# Side-chain replacements in a minibinder against a Limnobacter universal stress protein

The target was a universal stress protein from Limnobacter, or possibly one domain of it.

Target sequence: MFTSILLATDASECSMAAAAKAVELAASSKAQLTVVYVSAPYFYLDKAEKAEFNKRSEETANKAFEQIKAMVPKRKMSADSVHTVIKQGKRPSTAILDVAKAAHADLIIMGSHGHSGLNRLMLGSVANEVVTQAKCAVLITK

Starting binder sequence: MVVYLFNRIRPPGAAPDEVINVRVLEAHYSEDGGRPTLQAVIRFSPDAEPEWTDFAVTEITELSDNVRFLEVTLADGYTAQAVVFDDD

Backbone model:
């Protein structure tokens, strides 16, 4: 039975479908839920461009967090059991694995693809790296 | 109904953290004939071909009206876990 679940999201439709499963499983297991928003890494941006990108990413993350918190069944899960984290500018798989370790997660839930899901028949690169490197169970939703 | 087999398979007699990390491509749950079974397509290593793998369900825990947690096993005593999300 799980006690600490990490949901990774980049606010894409694929990752938000994963969010619904994560909330349902966390509520039914009475587990803590940590939601990490991971922005795309950036290259070739100057200081002002990075600041603007980070501001937009934070706004996107907060909207996703509100949507996910709205899924929390009030009768079976306390809002105090949901924690949110924003990670920007890092390789997404590294960010996800670092937060999982810090949260003592025994399960990572994520979608198969992010915003750039170029081939729906293949696992996205972030999900593939997480499945390969995680020290806990990983659930990939489609 | 949606079924997920978790990507960690435990060898018989292994410590709780001694697991084989696999890639699960598909999972299917059935109760035909009243006996629950789980079939999955699994890649057991990065270079291996995917294999159809049949699991017996040894324990079912109903976490809620919509969520069931499964303990499953292979003939050799390897164990794994799965979750079923019902559409109720």
């Amino acid at each position: 039975m799980f006690t600490s679940i990490l949901l990774a999201t980049d606010a894409s439709e694929c990752s938000m479908a994963a969010a619904a499963k994560a909330v349902e499983l966390a509520a039914s297991s009475k587990a803590q839920l940590t939601v990490v928003y991971v922005s795309a890494p950036y290259f070739y941006l100057d200081k002002a461009e990075k600041a603007e990108f980070n501001k937009r990413s934070e706004e996107t993350a907060n909207k996703a967090f509100e949507q996910i918190k709205a899924m929390v069944p009030k009768r079976k899960m306390s809002a105090d059991s949901v924690h949110t984290v924003i990670k920007q500018g890092k390789r997404p798989s590294t960010a996800i694995l670092d937060v999982a370790k810090a949260a003592h997660a025994d399960l990572i839930i994520m979608g198969s693809h992010g915003h750039s899901g170029l081939n729906r028949l293949m696992l996205g690169s972030v999900a593939n790296e997480v499945v390969t490197q995680a020290k806990c169970a990983v659930l990939i939703t489609k | 109904m949606v079924v997920y087999l978790f990507n960690r398979i435990r060898p018989p007699g292994a410590a709780p953290d001694e697991v084989i990390n696999v890639r699960v491509l598909e999972a299917h749950y059935s109760e035909d004939g009243g006996r629950p079974t789980l079939q999955a397509v699994i890649r057991f290593s990065p270079d291996a071909e995917p294999e159809w793998t049949d699991f017996a369900v040894t324990e079912i825990t109903e976490l809620s009206d919509n969520v069931r947690f499964l303990e499953v096993t292979l003939a050799d005593g390897y164990t794994a876990q799965a979750v079923v999300f019902d559409d109720d």

Every structure and binding outcome here was computed, not measured.

## The loop after strand 1 and the helix-facing strands

In round 1, R8M/F85L was predicted to be strongly unfavorable. The binder's loop residue R8 had hydrogen-bonded to the backbone of target K135 and lain against C136 and A137, while F85, on strand 6, had covered target K21 and E24. Methionine lacks arginine's side-chain donors, and leucine offers less surface than phenylalanine. The variant could not be placed reliably on the target, and either replacement could have been responsible.

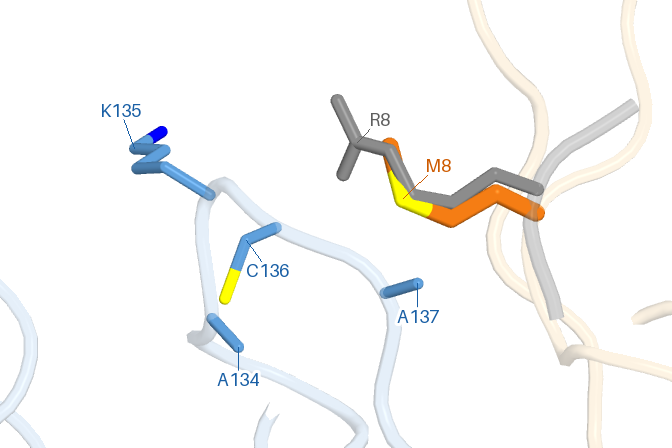
R8M near target K135, C136 and A137, with the old side chain in gray, the new one in orange and target residues in blue. Throughout, dashed lines are the polar contacts of just the one model drawn; the description keeps to bonds found in a majority of the models.

Round 2 introduced N7I, a large predicted regression from the baseline, which was still the starting design. The binder's N7, in the same loop, had hydrogen-bonded to the backbone of target strand residue V138. Isoleucine's side chain cannot form that bond, which probably explains why no dependable complex emerged.

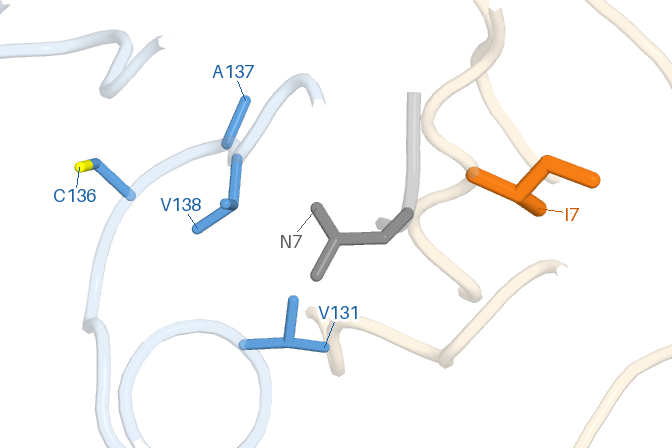
N7I beside target V131, A137 and V138.

With V67F in round 3, the binder was modelled to hold the target much less firmly. V67, on binder strand 5, had fitted against E24 and S28 of a target helix. The variant's position was uncertain, but a plausible reading is that the space suited a compact side chain and could not take a ring.

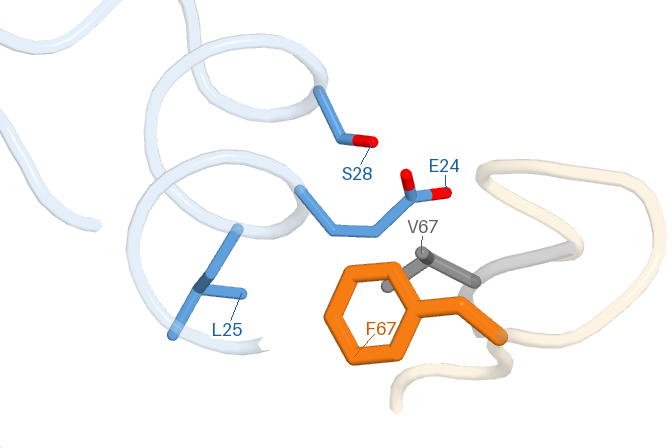
V67F facing target E24, L25 and S28.

## The binder's sheet and the surface around target F2

With V41F/T73V in place in round 4, predicted binding rose, and this variant became the baseline. Neither binder position, on strands 3 and 5 respectively, touched the target consistently before or after, and binder T61 lost its contact with target M1. Both replacements added hydrophobic character and may have acted through the binder's own fold, but the contacts did not explain the gain.

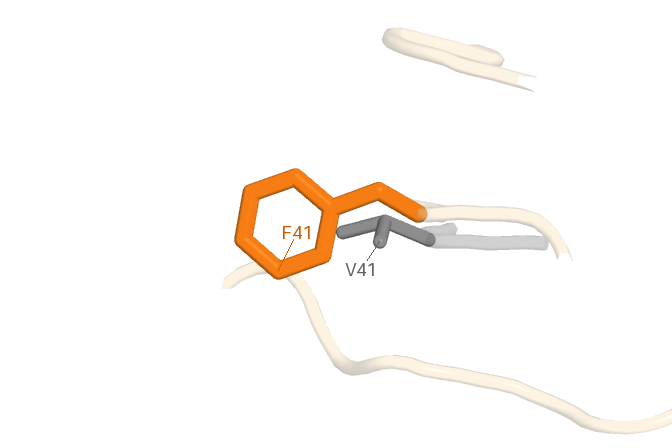
V41F, with no target residue near enough to be drawn.

In round 5, the R8M/S64G variant was predicted to perform far worse than the baseline. Binder M8 lay along target K135, C136 and A137 but lacked arginine's bond to the K135 backbone. On strand 4, glycine gave up the serine's faint contact with target S28. Elsewhere, binder N21 gained a bond to the backbone of target V131, and binder N66 lost one to target E24. The missing arginine bond and a more flexible strand were both possible causes.

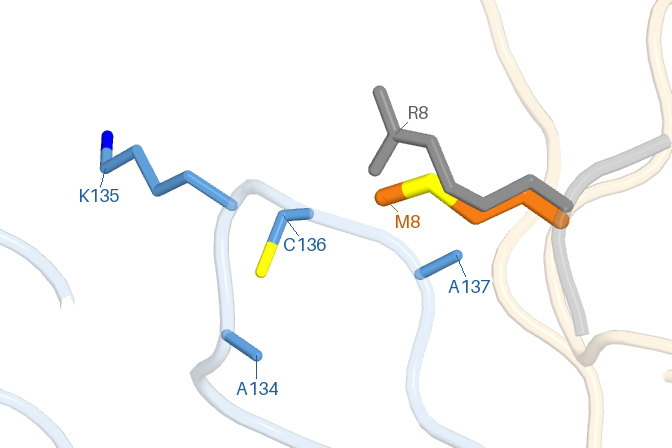
R8M alongside target A134, K135, C136 and A137.

F6V, in round 6, had essentially no predicted effect and was not retained. The binder's loop residue F6 had reached into a hydrophobic patch of target F2, L107 and L139. The shorter valine touched A137 instead, while binder V83 settled against target L25. A large ring was apparently dispensable here.

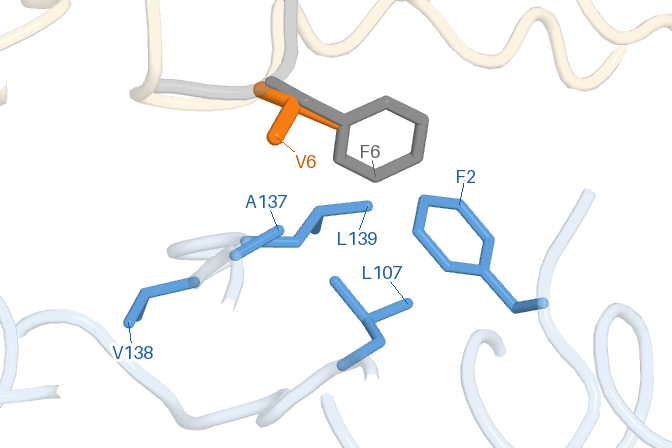
F6V among target F2, L107, A137 and L139.

Round 7 combined F69V/V83I, a predicted regression from the baseline. On binder strand 5, F69 had contacted target M1 and F2, whereas valine reached only M1. On strand 6, V83 had only grazed target L25 and L139, and isoleucine rested on F2 and L25. Binder N7 also lost its packing against target V138. The added methyl group may not have made up for the lost ring, although the two replacements were not separated.

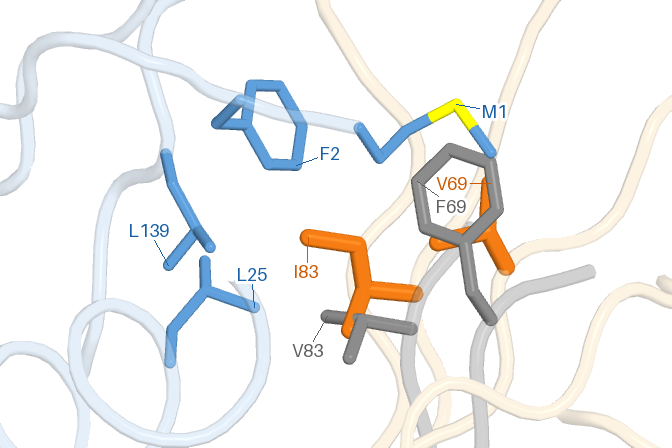
V83I and F69V near target M1, F2, L25 and L139.

With Y4V/F69Y in round 8, the binder was expected to hold the target far less firmly. Y4, on binder strand 1, had lain across target strand residues L139 and T141, and valine would cover much less of them. Tyrosine at binder position 69 would bring a polar hydroxyl toward the nonpolar target M1 and F2. No trustworthy arrangement of the complex was obtained, so both explanations remained tentative.

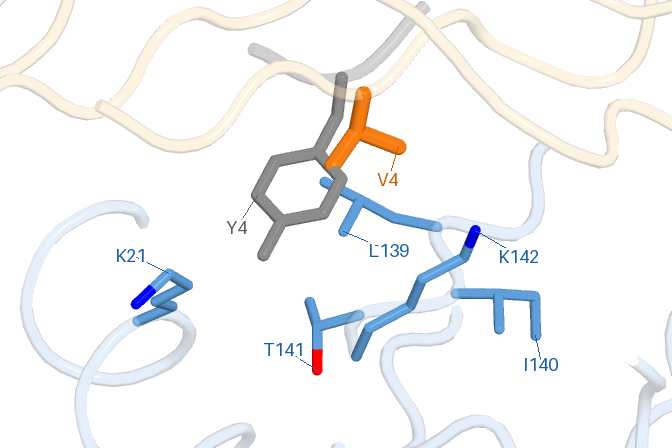
Y4V near target K21, L139 and T141.

## Contacts along the target's strand and helices

With F6M/R23D in place in round 9, predicted binding fell. Binder M6 kept the contacts with target F2, L107 and L139 and added A137. On binder strand 2, aspartate touched target L123 as arginine had, and binder D88 gained a salt bridge to target K21. Since position 6 had tolerated valine, suspicion fell on the short, negatively charged side chain beside a leucine, though R23D was not tested alone.

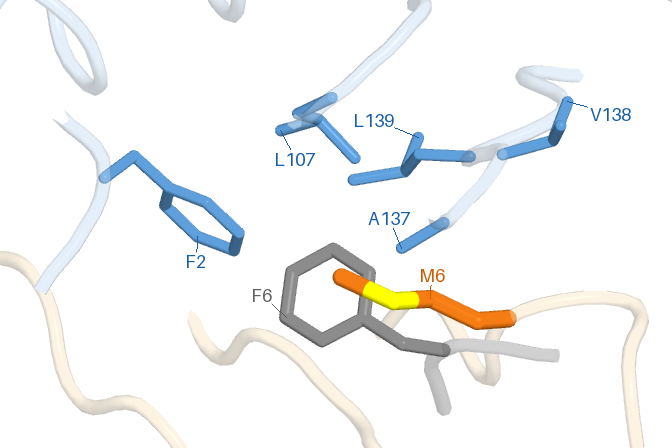
F6M among target F2, L107, A137 and L139.

In round 10, the R8Y/V67E variant was computed to perform much worse than the baseline. Tyrosine removed the arginine that had bonded to the backbone of target K135, and glutamate put a negative charge where binder V67 had met the likewise negative target E24. Either could have been costly, but the modelled complex was too uncertain to show new contacts.

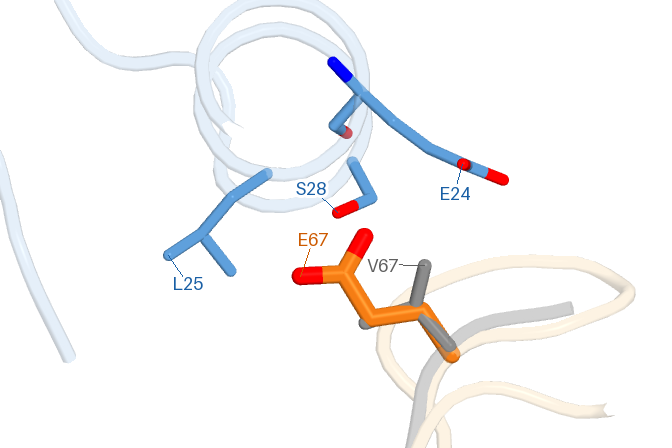
V67E near target E24, L25 and S28, with the variant superimposed on the earlier design's pose.

R23A/V67R, in round 11, was strongly unfavorable in the prediction and likewise gave no reliable placement. Alanine shortened the binder side chain that had rested on target L123. Arginine at binder position 67 could in principle have paired with target E24, but like phenylalanine and glutamate it is larger than valine. Crowding against the helix would fit all three, although only V67F was tested by itself.

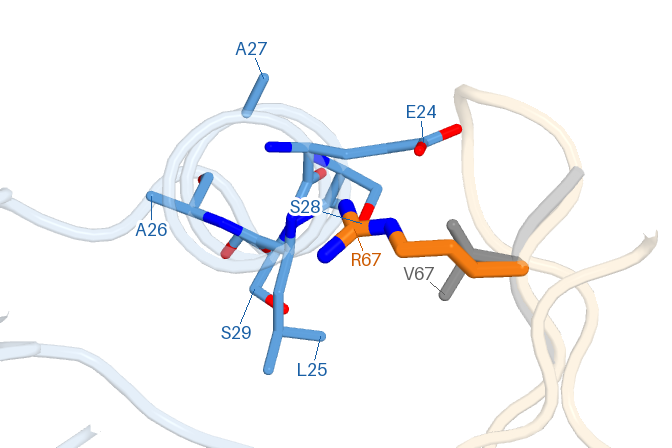
V67R near target E24, S28 and S29, with the variant overlaid on the earlier design's pose.

Round 12 introduced D87E, which brought no appreciable predicted change from the baseline and was not kept. This loop residue near the binder's C-terminus only brushed target K21 in either form, so lengthening the acid produced no salt bridge. Binder T61 regained its contact with target M1, without evident benefit.

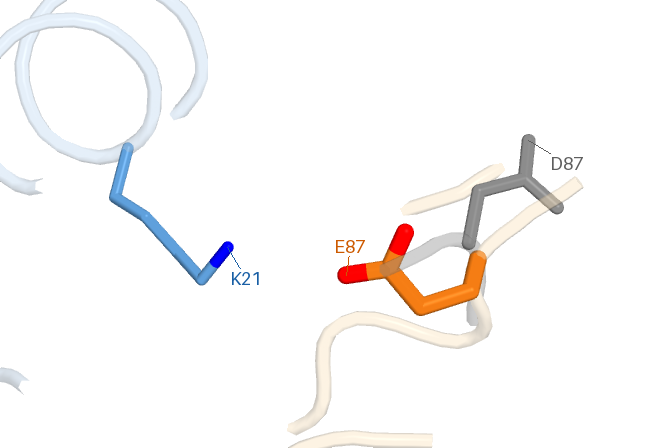
D87E beside target K21.

With F6V/R23Y in round 13, the binder was predicted to hold the target much more firmly, and the variant became the baseline. Binder Y23 kept the contact with target L123, extended to V131 and hydrogen-bonded to T132. Binder V6 touched target F2 and A137, giving up L107 and L139. Elsewhere, binder N7 gained a backbone-to-backbone bond with target V138, binder Y4 reached target K21, and binder L25 met target L123.

F6V alone had been neutral on the same baseline, which pointed to R23Y as the source of the gain, at least alongside V6. Tyrosine probably suited the site because its ring could cover nonpolar side chains while its hydroxyl reached the threonine.

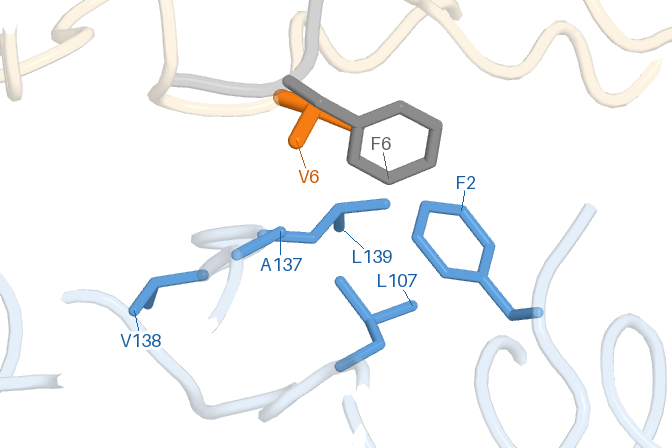
F6V near target F2, L107, A137 and L139.

## The edges of the interface and outlying positions

With E59R in place in round 14, predicted binding stayed about level, and the baseline was unchanged. This position on binder strand 4 had no persistent target contact with either charge. Binder F85 gained contact with target L25, while binder N66 lost its hydrogen bond and packing with target E24, to no net effect.

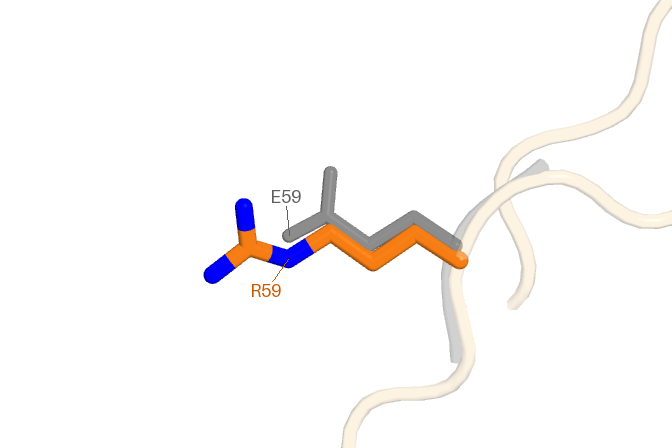
E59R, with no target residue close enough to appear.

In round 15, the N7Q/Q81S variant was predicted to perform far below the baseline. Binder Q7 kept the backbone pairing and packing with target V138, but its longer side chain bonded to the backbone of I140 instead of V138 and also lay against I140. On binder strand 6, serine lost the glutamine's marginal contact with target F2.

Binder R8, N21 and Y23 gained contacts, while binder L25 and N66 parted from target L123 and E24, respectively. Together with N7I, this suggested that asparagine's reach mattered as well as its polarity, though Q81S may have contributed.

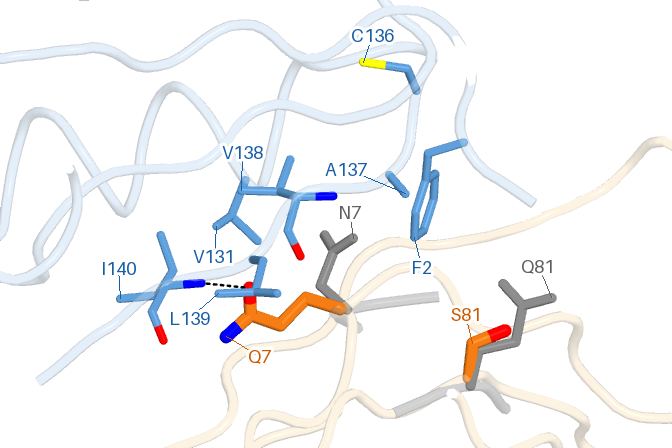
N7Q and Q81S near target F2, V138 and I140.

F44Y, in round 16, was predicted to be strongly unfavorable. Neither ring at this binder loop position made lasting contact with the target. The added hydroxyl may have disturbed the binder's own packing, but the interface offered no explanation.

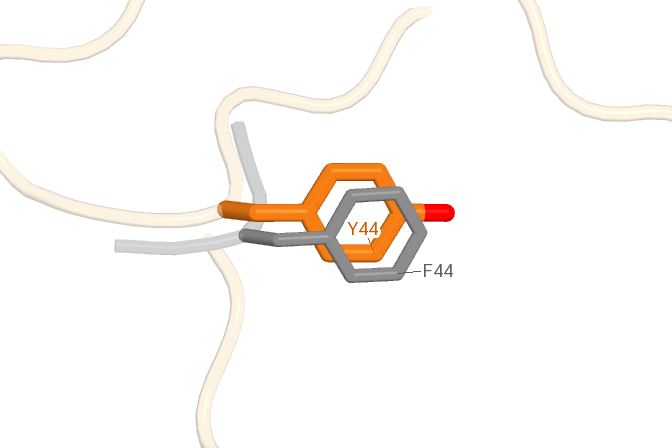
F44Y, with no target residue within drawing range.

Round 17 introduced A15G, with no meaningful predicted change from the baseline, and it was not carried forward. This binder loop position made no sustained target contact before or after, consistent with its methyl group being dispensable.

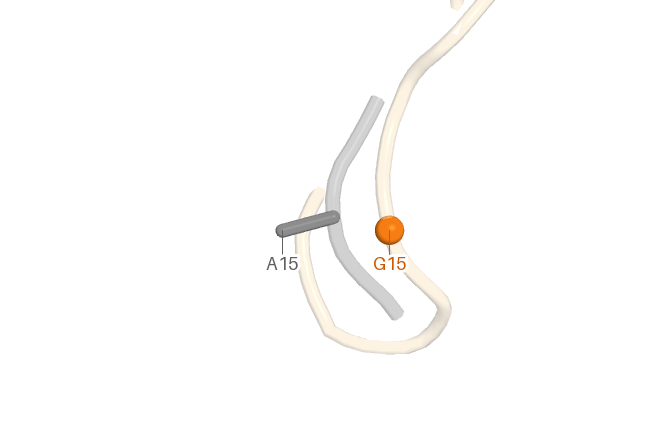
A15G, with no target residue nearby to show.

With L25W/N66S in round 18, the binder was modelled to hold the target far less firmly. On strand 2, binder L25 had rested on target L123 and made a backbone hydrogen bond to K142. Tryptophan lost both, instead bonding to the backbone of target R120 and L121 and lying against L121 and M122. Serine at binder loop position 66 kept the bond to target E24 but not the packing.

Binder Y4, N21 and F41 also gained contacts, yet these did not compensate. The bulky indole may have shifted the fit against the target's loop, although its effect was not isolated.

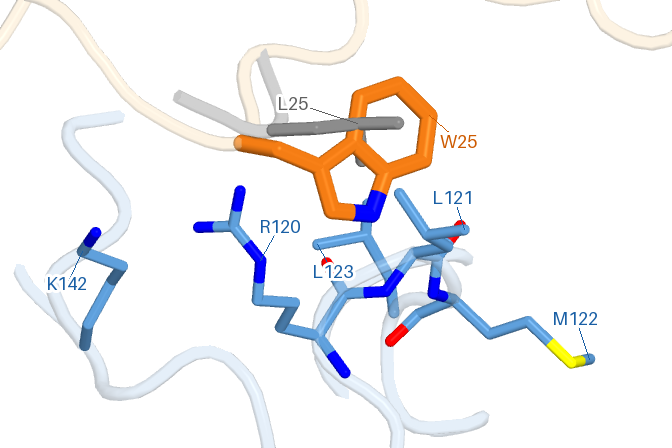
L25W near target R120, L121, M122, L123 and K142.

With V19Y in place in round 19, predicted binding rose, and the replacement was kept. Neither residue at this binder loop position contacted the target consistently. However, the nearby binder N21 gained bonds to the backbone of target V131 and A134, and binder N7 came against V131. Binder R8 lost contact with target C136, and binder N66 with target E24. The benefit was presumably indirect, perhaps through repositioning of the loop.

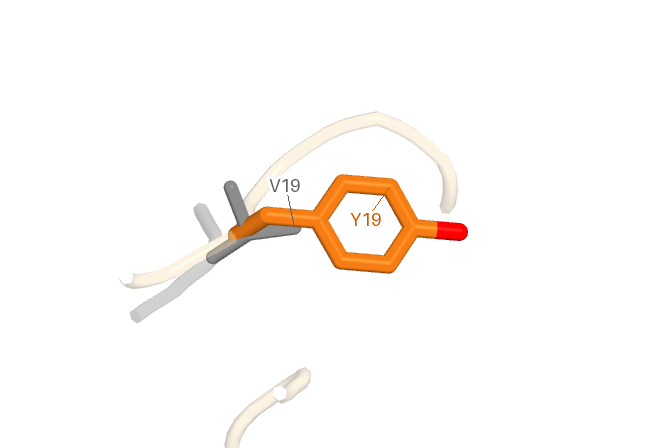
V19Y, with no target residue near enough to be shown.

## The assembled interface

The best design carried F6V/V19Y/R23Y/V41F/T73V. It was predicted to bind far better than the starting design, with a confidently modelled interface.

Best binder sequence: MVVYLVNRIRPPGAAPDEYINVYVLEAHYSEDGGRPTLQAFIRFSPDAEPEWTDFAVTEITELSDNVRFLEVVLADGYTAQAVVFDDD

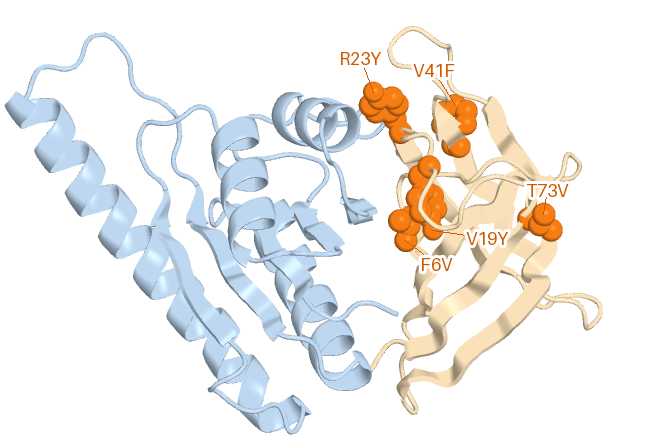
The whole final complex, with the target in pale blue, the binder in pale orange and side chains that differ from the start as orange spheres.

Along the target's A137–T141 strand, the predictions favored asparagine at binder position 7, bonded to the V138 backbone through both its main chain and side chain. They also supported keeping binder Y4 over L139 and T141 and binder R8 beside A137, although these were replaced only in pairs. A small hydrophobic residue sufficed at binder position 6.

At target L123, V131 and T132, the predictions favored tyrosine at binder position 23, combining a ring with a hydrogen-bonding tip. Around it, binder L25 met target M122 and L123, binder N21 bonded to the backbone of target V131 and A134, and binder R43 bonded to target N128. On the other side, the favored design placed a compact V67 against target E24 and S28, F69 against target F2, and L63, V83 and F85 over the target's N-terminus and K21–S28 helix.

The predictions argued against larger or charged residues at binder position 67, a nonpolar or longer side chain at 7, and tyrosine at 44. Less directly, they disfavored aspartate or alanine at 23, tryptophan at 25, and valine or tyrosine at 69. Additional contacts did not by themselves improve predicted binding, and positions that did not touch the target could move it in either direction.